# A helical minibinder against the molybdopterin synthase sulfur carrier subunit

The site on the bacterial molybdopterin synthase sulfur carrier subunit posed a problem of mixed chemistry. Its strands exposed aromatic and aliphatic side chains, while lysine, arginine and polar loops lay alongside them. Covering nonpolar surface is generally favorable, but a polar group that loses its water needs a new partner.

Target sequence: MLVNVKLYASFRTDRFAMESRHYPSETTIRDVVHELSLQEDELGTILVNSRRAGLHAHLADGDTLALFPVLSGG

Starting binder, 81 residues: SAEPIKEAIYNALEKLPDHGVQAGREAFRGIIKAAEKFPKFQKLAEKFRAKLNALPPDISKKELEKIFLELFEEVNRVASQ

Structure prediction before any mutation:
Amino acid sequence: MLVNVKLYASFRTDRFAMESRHYPSETTIRDVVHELSLQEDELGTILVNSRRAGLHAHLADGDTLALFPVLSGG
Amino acid sequence: SAEPIKEAIYNALEKLPDHGVQAGREAFRGIIKAAEKFPKFQKLAEKFRAKLNALPPDISKKELEKIFLELFEEVNRVASQ
């Protein structure tokens, strides 16, 4: 399946801002996070098709996944 | 369509961590301008402008982030009508 992956802020460093990537069926958001070598404790907001999602959620063909790092306090 | 408005919201969320609340307020105006361009979203743009004008002067990054995420929900709702 084809997923549009958007990375924000520091997640773009040495990676990309937006890329369409192929994943197997049943791929979870956690699987993508690990493939991109992102740490789960750095991950703030996760959006799938502009809606909040969790690490355990499965992706579907044509989904847009947006990953934001945690905001530092204040 | 809703896509330019959603892109403005993504851009607002991007600016907030590194550029702070003032950049967030300016990006919020960009979201409003994007919504004003489409007749379907005119009432929503008025609602967004009222929300911007009502923001506390000491709003935190976390509070503003929550508001931007809520704007996605409003845009999605109007787009589906």

Every structure and outcome here came from computation, with nothing measured at the bench.

The binder met the target with two helices. On helix 1, E7 and E14 formed salt bridges with target K6 and R12, while Y10, L13 and P17 rested against target Y8, F68 and L71, respectively. On helix 4, E65, L69, F72 and N76 together covered target T45, L47, L71 and the loop from S50 to R52. Each round altered the current lead, the best design up to that point, and was judged against it.

## The loops bearing target A9 and L71

Round 1 combined D18L and E65Q, and predicted affinity rose relative to the starting design. On helix 1, D18 had only grazed target A9, whereas leucine settled against it, a suitable partner for a methyl group. On helix 4, Q65 kept the contact with target L71 and added a hydrogen bond to target T45. Elsewhere, binder Y10 reached target L47 and A66, and binder E14 gained a hydrogen bond to the backbone of target A9. Either change could have been responsible, and both were carried forward.

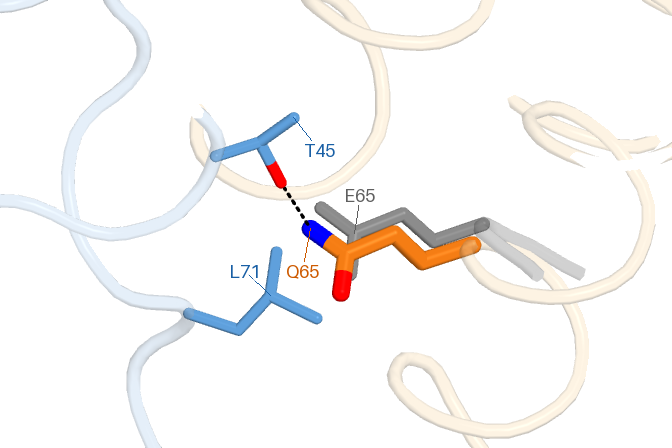
E65Q beside target T45 and L71, with the old side chain in gray, the new one in orange and target residues in blue. These views use one predicted model apiece and draw its polar contacts as dashes; only those that persist from model to model count as bonds in the text.

In round 2, the E14F and Q65Y variant showed greatly reduced predicted binding and was set aside. E14 had touched target Y8 and A9, bonded to the A9 backbone and paired with target R12. Phenylalanine could supply neither polar interaction, and tyrosine may have been too bulky to preserve glutamine's bond to target T45. The variant could not be placed reliably on the target, so these reasons were inferred from the old contacts.

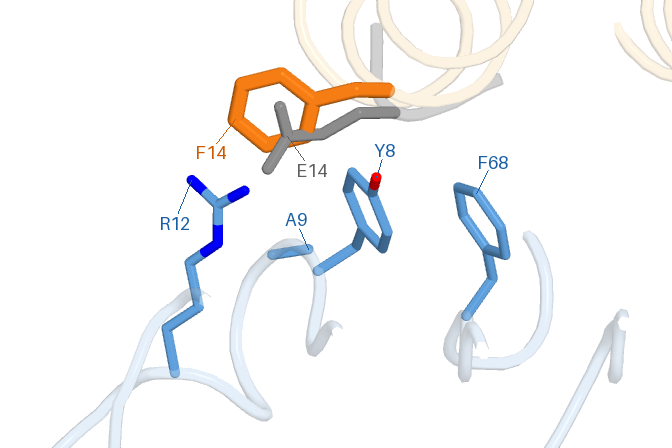
E14F with target Y8, A9, R12 and F68.

## The strand surface and the loop around target S50

Round 3 tested F72K with N76Q, and the verdict was a large predicted loss. In the current lead, F72 lay against target L47 and S50, while N76 hydrogen-bonded to both the side chain and backbone of S50 and leaned on target R51. No dependable model of the new complex emerged. A charge beside leucine, or an amide extended by one carbon, could each have spoiled the fit of helix 4.

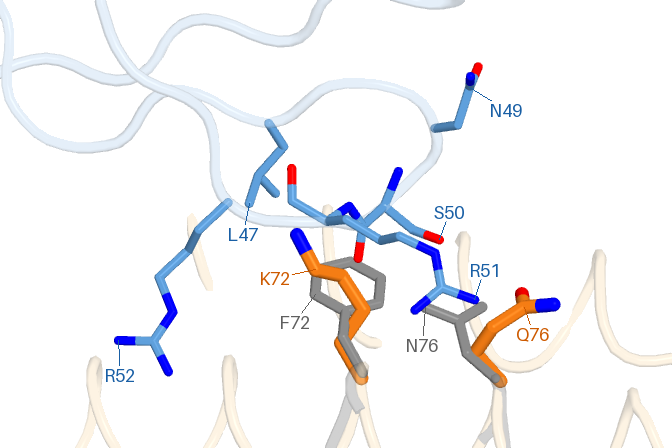
F72K and N76Q laid onto the earlier design's pose, with target L47, N49, S50, R51 and R52.

For the Y10W and Q65L variant of round 4, predicted affinity fell far below that of the current lead. Y10 had fitted among target Y8, L47, S50, A66 and F68, with a hydrogen bond to the S50 backbone. The larger indole may not have suited that space, and leucine at 65 had no polar group to offer target T45. The variant's placement was too uncertain to separate these possibilities.

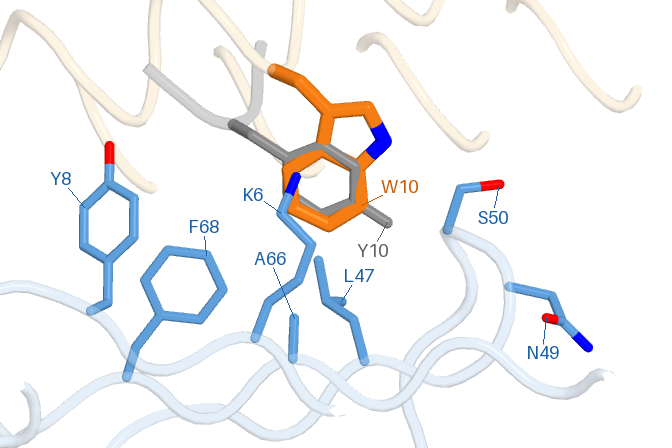
Y10W among target Y8, L47, S50, A66 and F68.

In round 5, the Y10N and F72S variant showed much weaker predicted binding. Two aromatic rings that had bordered target L47 and S50 gave way to small polar groups, and the modelled complex lost its definition. Reduced nonpolar coverage was a plausible cause, although the pair could not reveal each position's share.

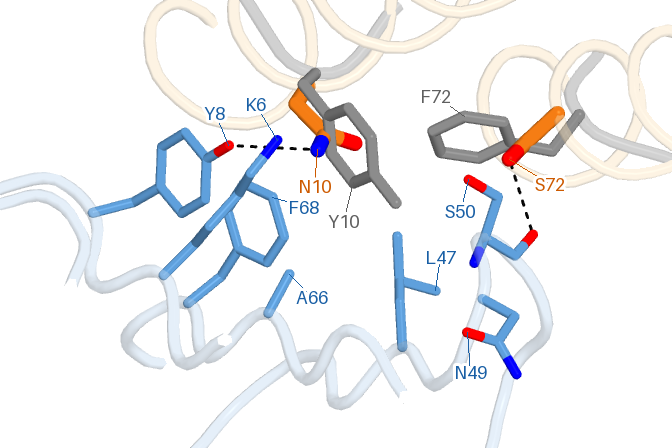
Y10N and F72S with target Y8, L47, S50, A66 and F68.

Round 6 took F72S alone, and the verdict was a large predicted loss. Even with Y10 present, no trustworthy arrangement was found. Serine was probably too small and polar to replace the ring against target L47. This change was enough to account for the preceding result, leaving the effect of Y10N unknown. The round 1 design remained the current lead.

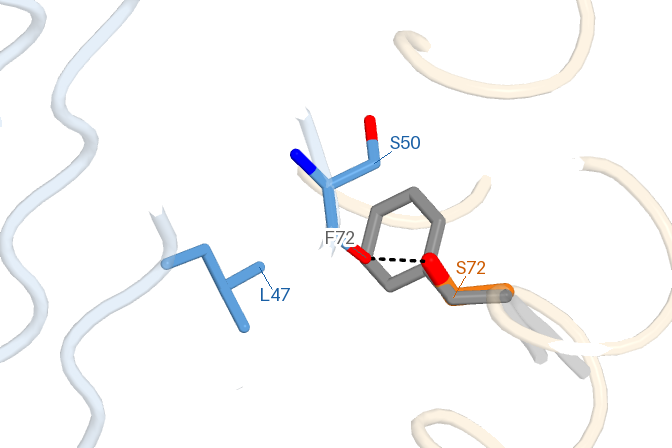
F72S next to target L47 and S50.

## Target F68 and the surrounding surface

With L13M in round 7, predicted affinity rose above that of the current lead. Leucine on helix 1 had contacted target F68, and methionine kept that contact while also reaching target T45. Its longer, unbranched side chain seemed able to span the two strand residues while staying nonpolar. As the only change, it earned the credit and was kept.

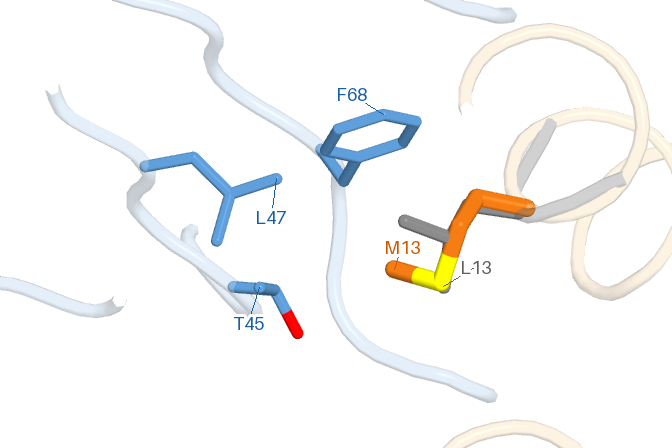
L13M with target T45, L47 and F68.

In round 8, the M13R and P17I variant showed sharply reduced predicted binding and was dropped. M13 had covered target T45 and F68, and P17 had rested on target A9, P69 and L71. The new contacts could not be established. Burying arginine's charge where methionine had sat may have been costly, but this round alone could not exclude an effect of isoleucine.

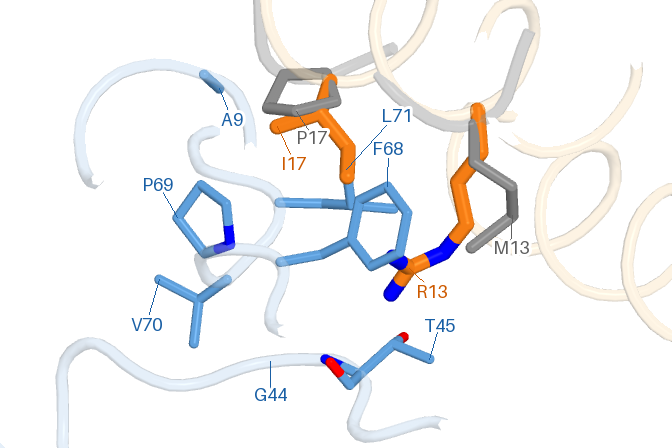
M13R and P17I laid onto the earlier design's pose, with target A9, T45, F68, P69 and L71.

Round 9 paired L18M with N76S, for a large predicted loss, and neither was kept. L18 had contacted target A9, while N76 had bonded to target S50 and touched target R51. Serine may have been too short to reach that loop, or flexible methionine a poorer cover for alanine. Without a reliable structure, both explanations stayed tentative.

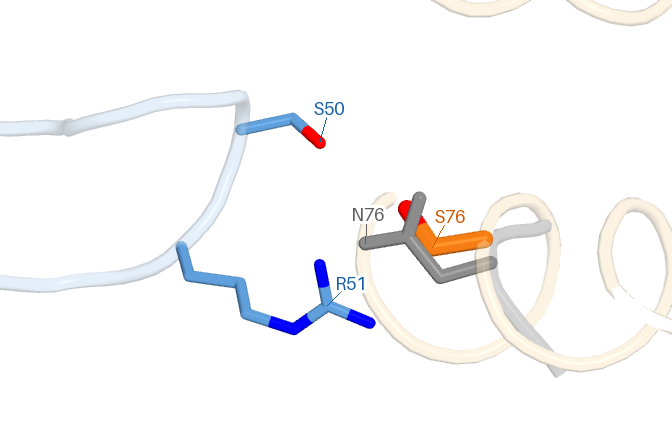
N76S laid onto the earlier design's pose, beside target S50 and R51.

For the Y10E and P17I variant of round 10, predicted affinity rose. Glutamate gave up some of tyrosine's broad packing but still touched target Y8 and F68, and it formed a salt bridge with target K6 and a hydrogen bond to Y8. I17 lay against target F68 and P69, and binder L16 now met target L71. Meanwhile, binder E7 lost its bridge to target K6, and binder N76 its bond to the target S50 side chain.

Position 10 apparently could serve through charge pairing as well as aromatic packing. The presence of P17I here also made M13R the likelier culprit in round 8. Both Y10E and P17I entered the current lead.

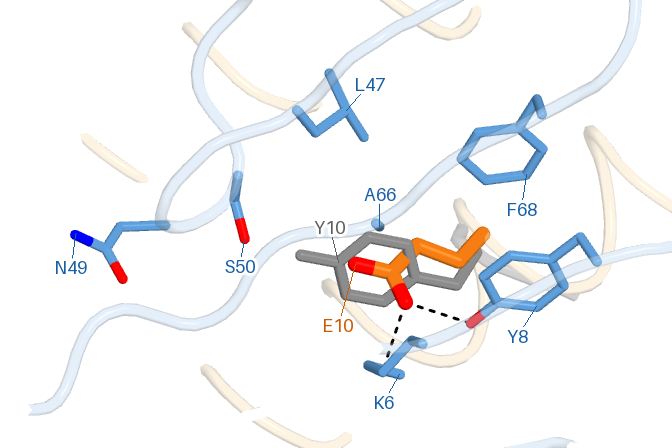
Y10E with target K6, Y8, L47, S50 and F68.

## The arginine-bearing edges and neighboring loops

In round 11, the L69A and N76Q variant showed far weaker predicted binding, with no well-defined complex. L69 had only brushed target T45, L47 and R52, whereas N76 had bonded to the backbone of target S50 and contacted target R51. N76Q had now appeared in two steep losses, suggesting that amide reach mattered, though it was never tested alone.

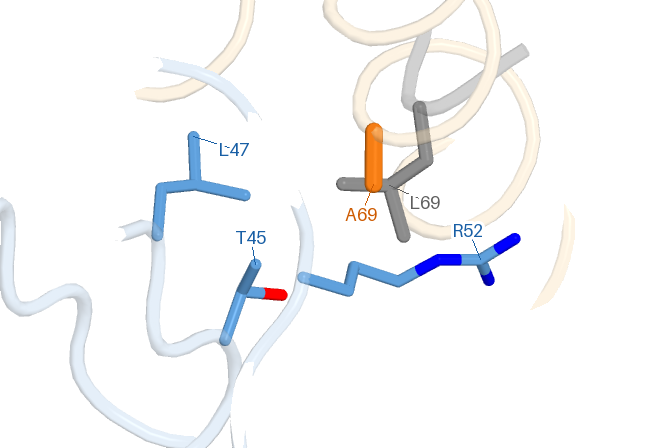
L69A near target T45, L47 and R52.

Round 12 tried E14Y with F72Y, and the verdict was a large predicted loss. Tyrosine at 14 removed the charge that had paired with target R12, and tyrosine at 72 added a hydroxyl to the ring lying against target L47 and S50. Either a broken salt bridge or a poorly accommodated hydroxyl could have contributed, but the variant's geometry remained unresolved.

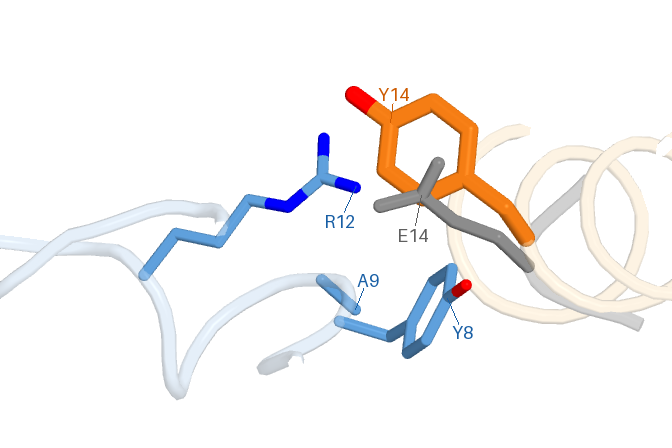
E14Y with target Y8, A9 and R12.

For the L16H and I17V variant of round 13, predicted affinity fell. Histidine scarcely reached target L71, which leucine had covered. Valine, one carbon smaller than isoleucine, retained target P69 but lost F68. Binder N76 also lost its bond to the backbone of target S50. Thinner nonpolar packing was a reasonable explanation, and the round 10 design stayed the current lead.

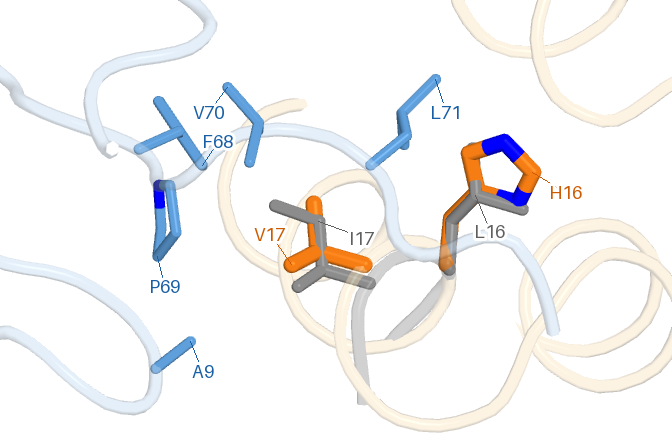
L16H and I17V with target F68, P69, V70 and L71.

In round 14, the binder's K6H and F72L variant showed improved predicted binding. On helix 1, lysine had simply rested against target S50, and histidine added a hydrogen bond to it. L72 preserved the contacts with target L47 and S50, suggesting that this position needed nonpolar bulk but not necessarily a ring. Binder E10 also gained contact with target L47. Both changes were carried forward, their separate contributions unknown.

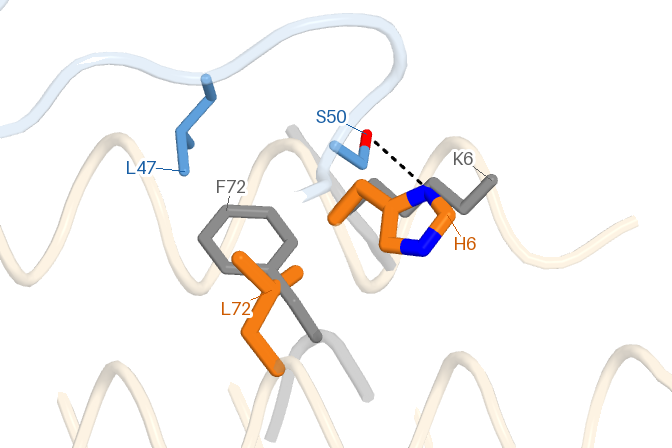
Binder changes K6H and F72L beside target L47 and S50.

## The surroundings of target Y8 and T45

Round 15 examined E14D, and the predicted verdict was neutral. Aspartate kept the salt bridge to target R12, the bond to the target A9 backbone and the contact with target Y8. It no longer packed against A9, which binder I17 now touched, and binder L16 lost target L71. The carboxylate appeared to matter more than chain length. The current lead retained E14.

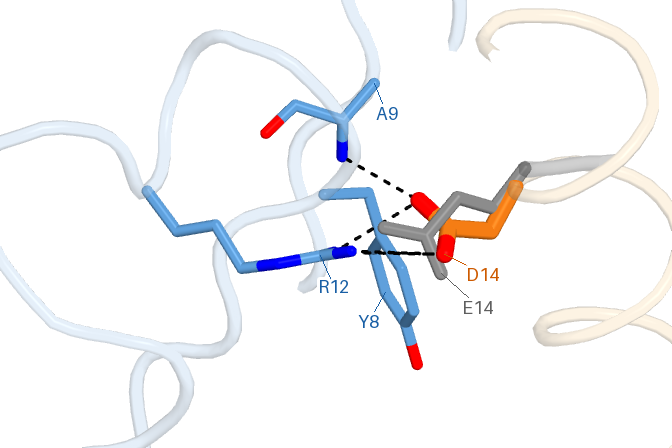
E14D with target Y8, A9 and R12.

For the E14K and L69V variant of round 16, predicted affinity fell steeply. Lysine still touched target Y8, but it lost the bond to target A9 and put a positive charge near target R12. Valine, like leucine, contacted target R52. Binder E10 gained a bond to target S50 but stopped packing against Y8, and binder L16 lost target L71. Repulsion in place of a salt bridge was the likeliest cause, though not an isolated one, and the pair was discarded.

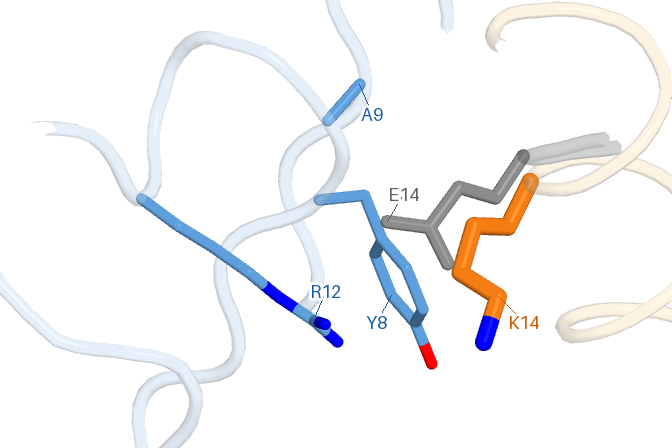
E14K with target Y8, A9 and R12.

In round 17, the L69Y variant showed essentially unchanged predicted binding and was not adopted. Tyrosine maintained the contact with target R52 and added both packing and a hydrogen bond at target T45. Binder M13, however, lost its own contact with T45, so one interaction may simply have replaced another.

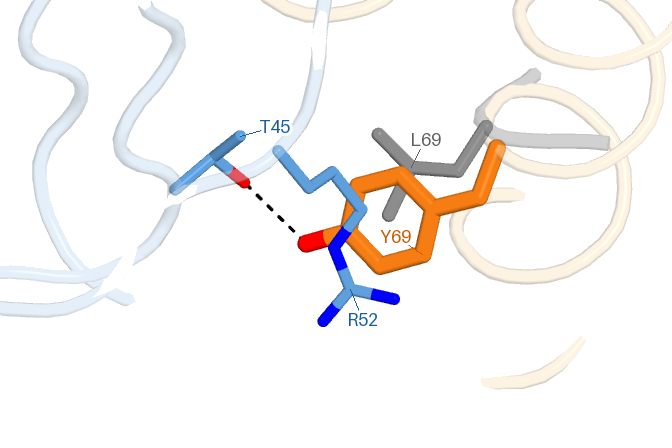
L69Y beside target T45 and R52.

Round 18 combined E10D and L18Y, and the verdict was a predicted loss. Aspartate kept the interactions with target Y8 and F68 but lost the salt bridge to target K6 and the contact with target L47, presumably for lack of reach. Y18 stayed against target A9 and added a bond to its backbone, while binder M13 lost target T45. The added bond apparently did not compensate, and neither change was kept.

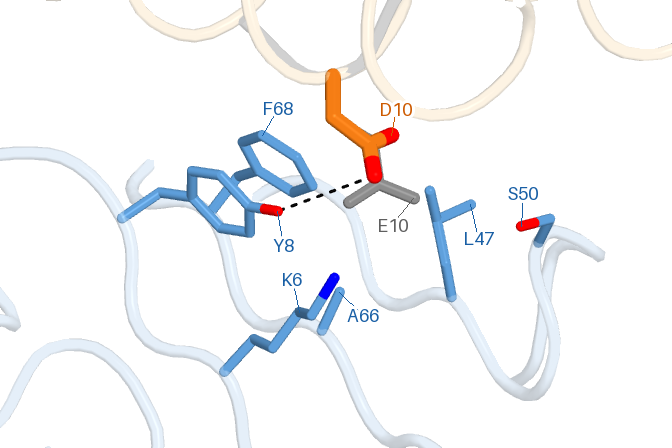
E10D with target K6, Y8, L47 and F68.

## The interface as a whole

The best design was the one from round 14, with predicted binding far better than at the start. It carried K6H, Y10E, L13M, P17I, D18L, E65Q and F72L, and its interface was modelled with confidence.

Final sequence: SAEPIHEAIENAMEKLILHGVQAGREAFRGIIKAAEKFPKFQKLAEKFRAKLNALPPDISKKELQKIFLELLEEVNRVASQ

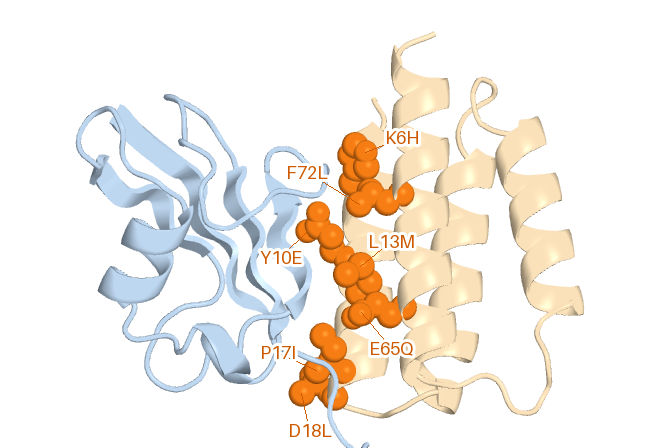
The whole final complex, with the target in pale blue, the binder in pale orange and side chains that differ from the start as orange spheres.

The predictions favored nonpolar coverage bordered by well-placed polar partners. On binder helix 1, this meant methionine at 13 across target T45 and F68, isoleucine at 17 against target F68 and P69, and leucines at 16 and 18 against target L71 and A9. Position 14 suited an acid of either length opposite target R12, whereas at position 10 glutamate reached target K6 and aspartate did not. Histidine at binder position 6 supplied a hydrogen bond to target S50.

On helix 4, the predictions favored leucine or phenylalanine at 72 against target L47, asparagine at 76 beside the target S50 backbone, and glutamine at 65 against target L71. Binder K61 added a bond to the backbone of target S72, and position 69 accepted leucine or tyrosine.

The clearest thing to avoid was a small polar side chain at binder position 72. Paired changes argued, less directly, against positive charge at 13, 14 or 72, aromatic replacements for the acid at 14, and longer or shorter substitutes for the asparagine at 76.